Side-chain changes in a nanobody directed at a phage family protein

The target is a phage family protein with this sequence: MSNEKQIEQEIQDKGLNAPRLTPDHIDSKIKAIRYLTGDVAPAFAHEDYFAKEDKGTPCLTICILTLENGFTVTGESACASPENFDKLIGQKIAYENARNKIWQLEGYLLKEKLHQAELDKQF

The starting binder is a nanobody (VHH) with this sequence: QVQLVESGGGMVQPGGSLRLSCAASGFTISSEWMSWVRRAPGKGPEWVSTIIGGSGLTNYADSVKGRFTISRDNAKNTLYLQMNSLKPEDTALYYCAAVYFSTNQLHWGQGTQVTVSS

Predicted complex (target, then binder):
Amino acid sequence: MSNEKQIEQEIQDKGLNAPRLTPDHIDSKIKAIRYLTGDVAPAFAHEDYFAKEDKGTPCLTICILTLENGFTVTGESACASPENFDKLIGQKIAYENARNKIWQLEGYLLKEKLHQAELDKQF
Amino acid sequence: QVQLVESGGGMVQPGGSLRLSCAASGFTISSEWMSWVRRAPGKGPEWVSTIIGGSGLTNYADSVKGRFTISRDNAKNTLYLQMNSLKPEDTALYYCAAVYFSTNQLHWGQGTQVTVSS
């Protein structure tokens, strides 16, 4: 995240403003965030929560991002222990992993938009 | 050098309200993941709420949703937690925490005590 901001500032400083994605553009697509962690397992514990000794689920964090257009992306992280420090870092890592998918989706969309514009000039 | 200084704790009756503040220095809070974490007597730390750098999106633990509101004032470099409808189980030492995007390092303040009792 901070590296993205440093790169964006350098691009602005050098006047390199051809069509491209910015961190602000990506962030503007995110409407909502939700986390699923091991401490919410009973609400999600359907048939697969019959295992008495599930010790792995408490170390899993899943971030769910809902985009402005209703599309969803997820990101995951796993920790060595469910201590609070690991939880905060796990949430951030899961968020970053989900957010990286938005970069990929928007990158594809931009490339397709530019490709279509070039085809229009040829025809 | 990074510092986080919490304030605004105190004693309140159930149903009361408090607003916690966390003054940050040595970094810019608008760029970072900023969180509140609490530690109740005899228990481990419990995540309360996060406001995400850049987007400003917020998230809350189920136990505090609808009652607590995290916010920030980027001009004052200060994080807030508005706590309403307080319950005895909200009694804890409340910490401000930051996770730096560039390093994923976790920093804590010293905490501010909130006590809710009848």

The site on the target combines helical residues (D27, L88, I89, Q91, K92, I93 and Y95), strand residues (I30, I33, R34 and Y35) and a loop (E83, N84 and F85), so aliphatic and aromatic groups lie among polar and charged ones. Every structure and binding outcome described here comes from computation, with no measurement behind it. Residues are numbered sequentially along each chain, not by an antibody scheme. Each mutant is made from, and compared with, the best binder so far, called the parent sequence.

The change W33L, in the binder's CDR1, underperforms the parent sequence in silico. Leucine keeps the position hydrophobic but gives up the broad, flat indole ring and its hydrogen bond donor. Neither the starting binder nor this mutant is placed reliably on the target, so no particular contact can be blamed.

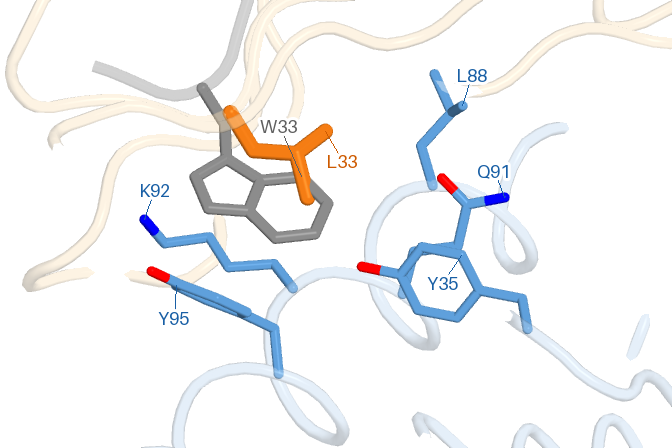
W33L near target Y35, L88, Q91, K92 and Y95, with the old side chain in gray, the new one in orange and target residues in blue. The close-ups each come from a single predicted structure, whose polar contacts are dashed; only those that persist from model to model count as bonds in the text.

At the same position, W33A also underperforms. Alanine cuts the side chain back to a methyl group, removing nearly all the surface that tryptophan could bury. That loss is a plausible cause, although the binding geometry is again unresolved.

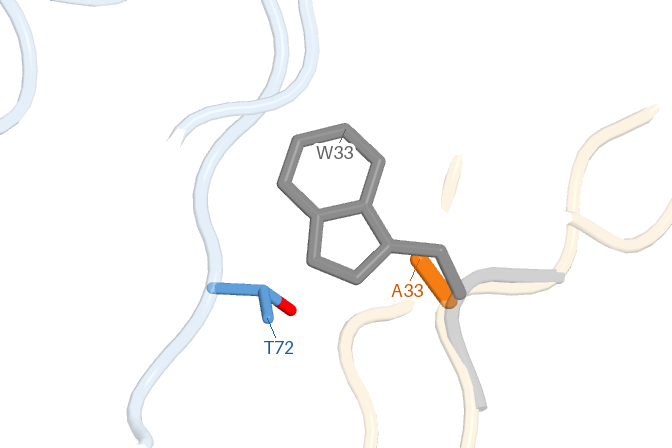
W33A near target T72, with the old binder laid onto the new pose.

In CDR3, V99I performs about as well as the parent sequence and is not carried forward. Isoleucine is one carbon larger than valine, and both are nonpolar and beta-branched. An even result fits so conservative a change, but there are no dependable contacts to compare.

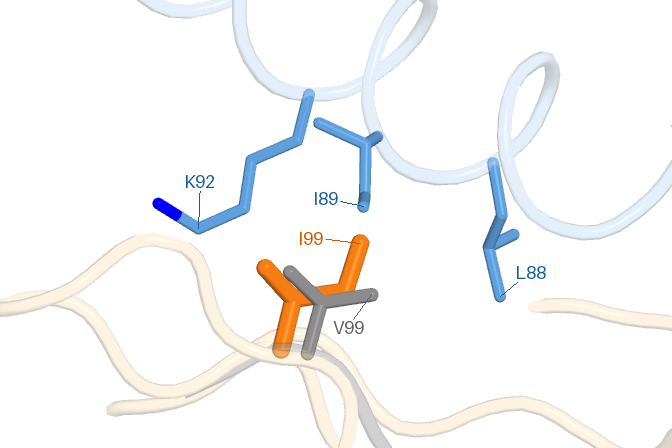
V99I with target L88, I89 and K92.

The CDR2 mutant I52M underperforms in silico. A branched, fairly rigid side chain gives way to a longer, more flexible one of similar volume. Shape may therefore matter here, though the orientation of both binders is too uncertain to show how.

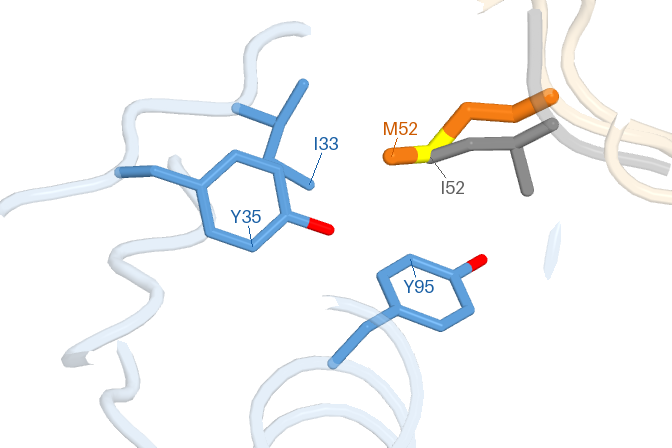
I52M with target I33, Y35 and Y95.

With V99Y, in CDR3, the binder underperforms the parent sequence. No trustworthy arrangement of the complex is available to explain this. Since isoleucine is tolerated, the position may suit a compact aliphatic group better than a large ring with a polar tip.

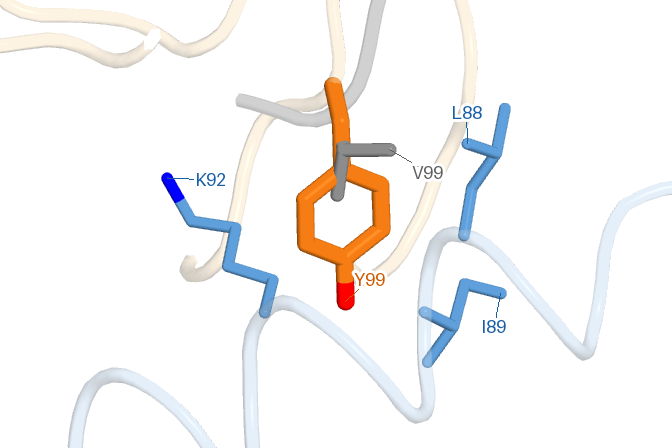
V99Y with target L88, I89 and K92.

Further along CDR3, L106F underperforms as well. Phenylalanine preserves the nonpolar character of leucine but is larger and flatter. A poorer steric fit is possible, but neither binder settles into a position from which contacts can be read.

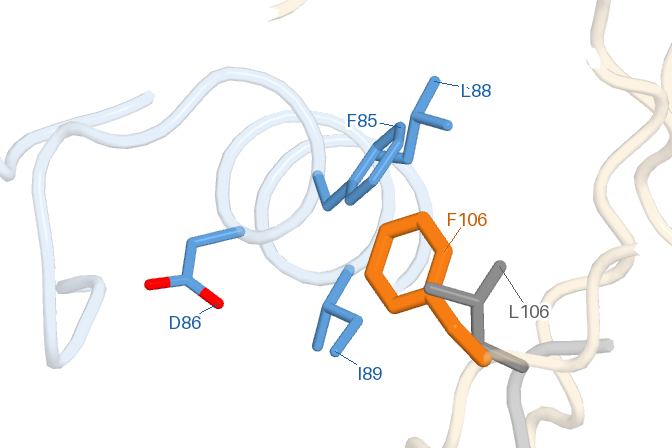
L106F with target F85, D86, L88 and I89.

Back in CDR1, the mutant W33N underperforms in silico, and its placement remains uncertain. A small polar amide thus joins leucine and alanine as a poor substitute. All three lack the large aromatic surface of tryptophan, which is probably what the position needs.

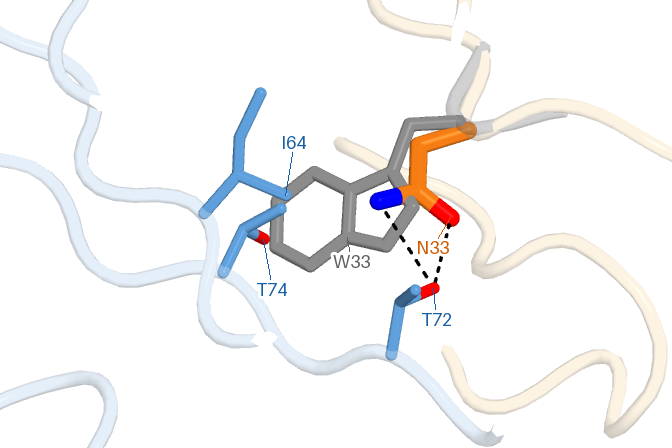
W33N near target I64, T72 and T74, with the old binder laid onto the new pose.

The CDR1 change S31R leaves performance essentially level. Replacing a small hydroxyl side chain with a long, positively charged one to so little effect suggests an undemanding position, though no reliable contacts confirm this. The starting binder remains the parent sequence.

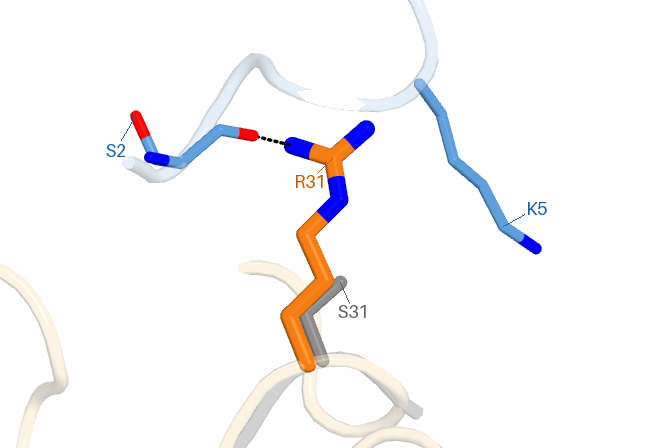
S31R with target S2 and K5.

In CDR2, S55H outperforms the parent sequence in silico and takes its place. Where the starting binder has no well-defined position, this mutant does, with H55 lying against target D27 and forming a hydrogen bond to target Y95. Histidine reaches further than serine and can donate or accept a hydrogen bond, which may help locate the loop against these polar groups.

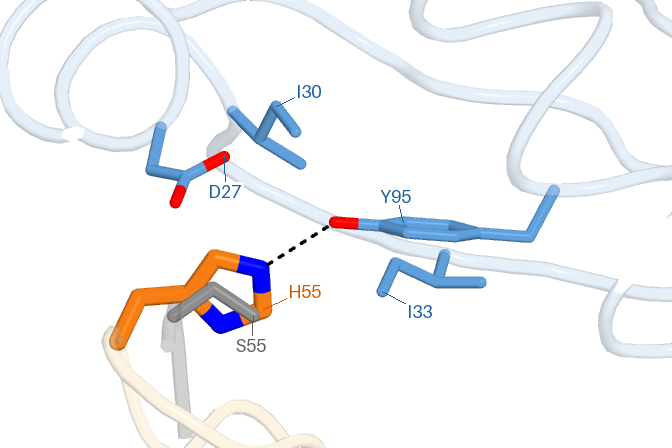
S55H with target D27, I30, I33 and Y95.

The change S35I, at the end of CDR1, underperforms the new parent sequence by a wide margin. Binder S35 rests against target L88, whereas with isoleucine the binder can no longer be placed with confidence. A hydrophobic partner for leucine might seem attractive, but the likely reading is that there is too little room for a branched side chain.

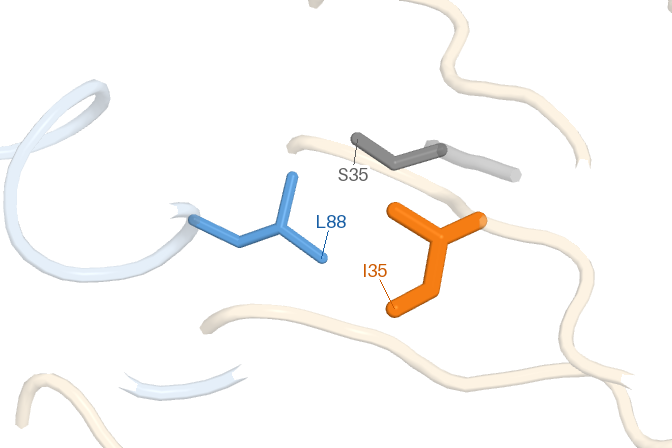
S35I with target L88.

The CDR3 mutant F101G outperforms in silico and becomes the parent sequence, retaining H55. The phenylalanine ring lies against target M1, K92 and Y95. Glycine gives up that packing and instead makes a backbone hydrogen bond to K92. Its neighbors gain contacts too: binder V99 now meets target I89 and forms its own backbone hydrogen bond to K92, while binder N104 leans on the same lysine. Glycine allows backbone conformations that other residues resist, and it probably lets the loop close around K92. A side chain can thus make real contacts and still stand in the way of a better arrangement.

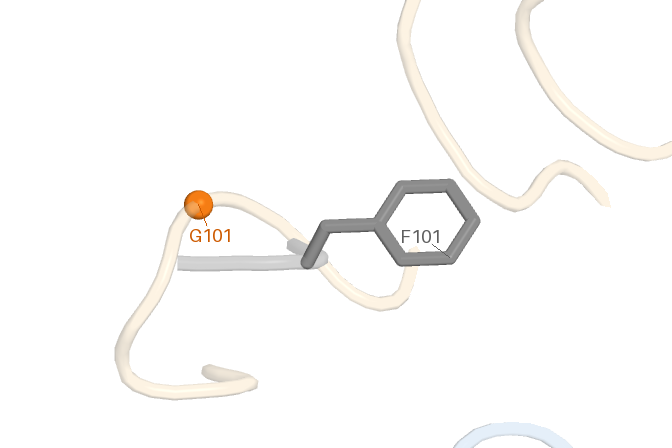
F101G, with the old binder laid onto the new pose and no target residue near enough to draw.

At the same position, G101L underperforms severely. The backbone hydrogen bond from glycine to target K92 gives way to a complex with no dependable geometry. Leucine may crowd the loop or restrict its backbone enough to disturb the approach to the lysine.

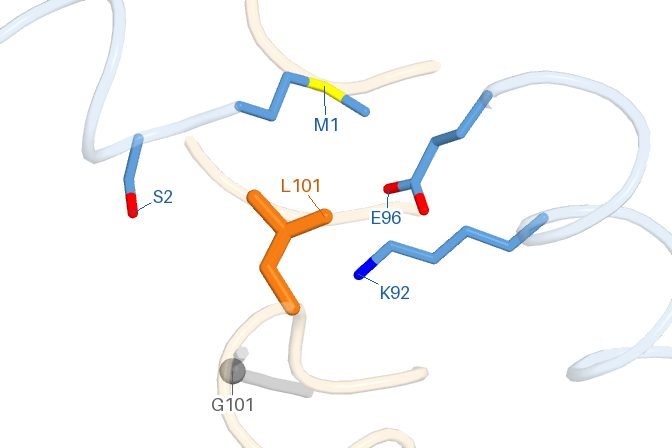
G101L near target M1, S2, K92 and E96, with the mutant laid onto the earlier design's pose.

Also in CDR3, N104A underperforms the parent sequence. Asparagine both lies against target K92 and hydrogen bonds to it, while alanine only grazes target I89. An amide oxygen is a natural acceptor for a lysine ammonium group, and losing that pairing along with the packing probably accounts for the decline.

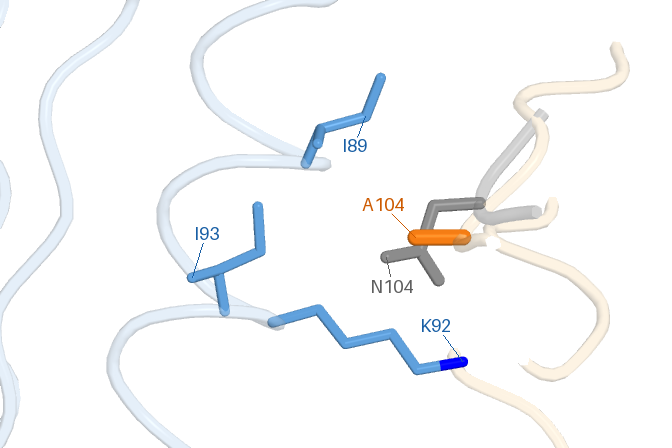
N104A with target I89, K92 and I93.

The mutant G101W underperforms in silico, so glycine stays. Tryptophan keeps the backbone hydrogen bond to target K92 and adds packing against K92 and target Y95. The cost appears elsewhere: binder V99 loses both its contact with target I89 and its backbone bond to K92, and binder N59 parts from target I33. As with phenylalanine, a ring here seems to buy local contact at the expense of the wider fit. Size alone is not the explanation, since the smaller leucine fares worse still, and the rings may recover part of the loss through their own packing.

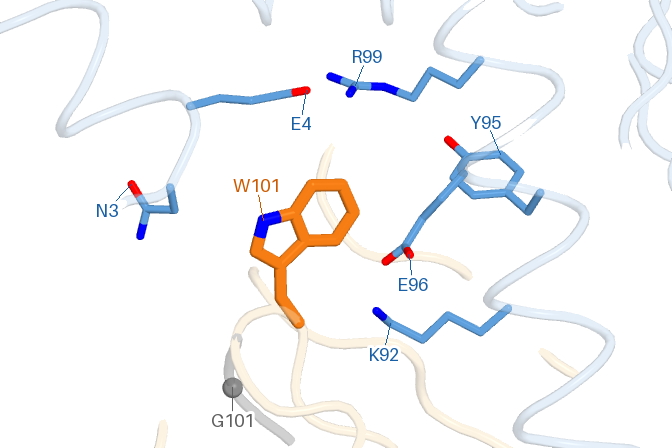
G101W near target residues including K92, Y95, E96 and R99, with the old binder laid onto the new pose.

Next door in CDR3, Y100M outperforms the parent sequence and is carried forward with H55 and G101. Tyrosine has no consistent contact with the target, and methionine merely brushes target K92, so direct contact explains little. Binder N104, however, gains packing against target I89. The slimmer, more flexible side chain may act indirectly, by letting the loop settle closer.

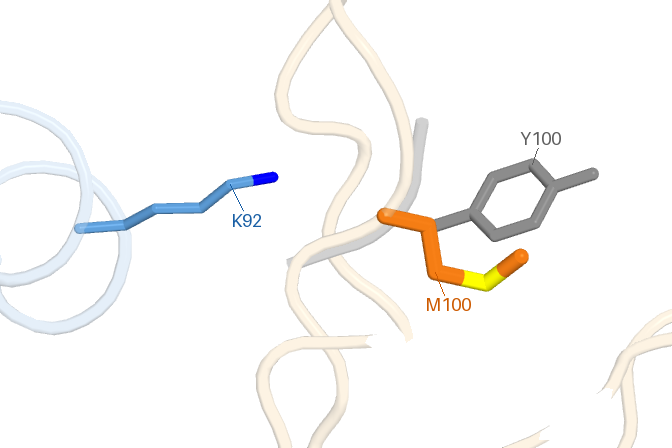
Y100M with target K92.

The CDR2 change H55S, which restores the starting residue, outperforms in silico and is kept. In this parent sequence histidine touches target D27 but no longer shows its hydrogen bond to target Y95. Serine preserves the D27 contact, and binder framework residue W47 gains one with target Y35. Histidine is thus favored with the original CDR3 and serine with the altered one. The remodeled loop may seat the binder differently, leaving little use for the larger side chain.

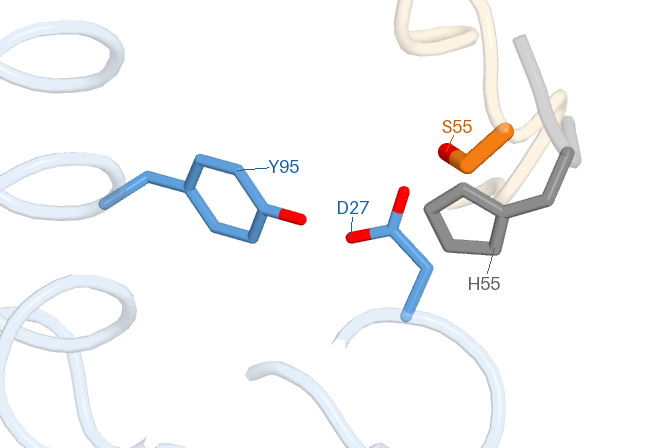
H55S with target D27 and Y95.

This mutant is the best of the series and differs from the start only by Y100M and F101G. It far outperforms the starting binder in silico, although its interface is predicted with only moderate confidence. Its sequence is: QVQLVESGGGMVQPGGSLRLSCAASGFTISSEWMSWVRRAPGKGPEWVSTIIGGSGLTNYADSVKGRFTISRDNAKNTLYLQMNSLKPEDTALYYCAAVMGSTNQLHWGQGTQVTVSS

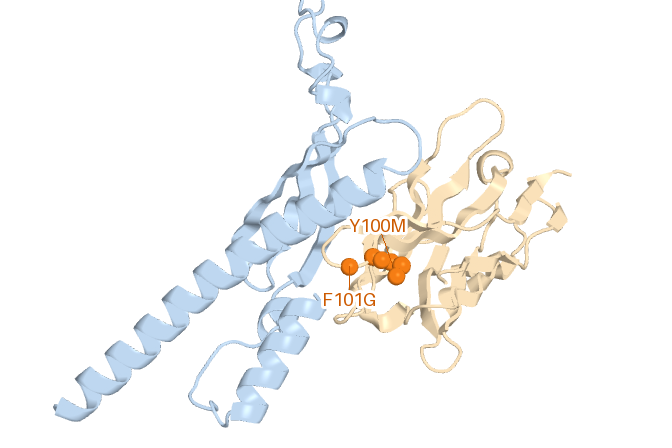
The whole final complex, with the target in pale blue, the binder in pale orange and the side chains that differ from the start as orange spheres.

The predictions favor a binder whose CDR3 gathers around target K92. Binder V99 and G101 hydrogen bond to this lysine through the backbone, and N104 adds a bond from its amide. The preferred residues are a compact aliphatic one at 99, which also meets target L88 and I89, methionine over tyrosine at 100, glycine at 101 and asparagine over alanine at 104.

Around this polar center, the modeled interface is largely hydrophobic. Binder W33 spreads its ring across target Q91, K92 and Y95, the small S35 fits against target L88, and I52 meets target Y95. Target F85 is enclosed by binder L106 and the framework residues V37, P45, Y95 and W108. Binder W47 lies against target Y35 and L88 and hydrogen bonds to Q91, while binder L57 covers target I30 and, with N59, target I33. The framework positions, L57 and N59 are never varied, so their roles rest on the modeled contacts alone. At binder position 55, beside target D27, serine is preferred once M100 and G101 are present.

In the binder, the predictions disfavor trading away the ring at 33, methionine at 52 and aromatic replacements at 99 or 106, although these are tested only in the starting sequence. They also disfavor a large ring at 101, and they weigh most heavily against isoleucine at 35 and leucine at 101, two positions where a very small residue appears to fit this target best.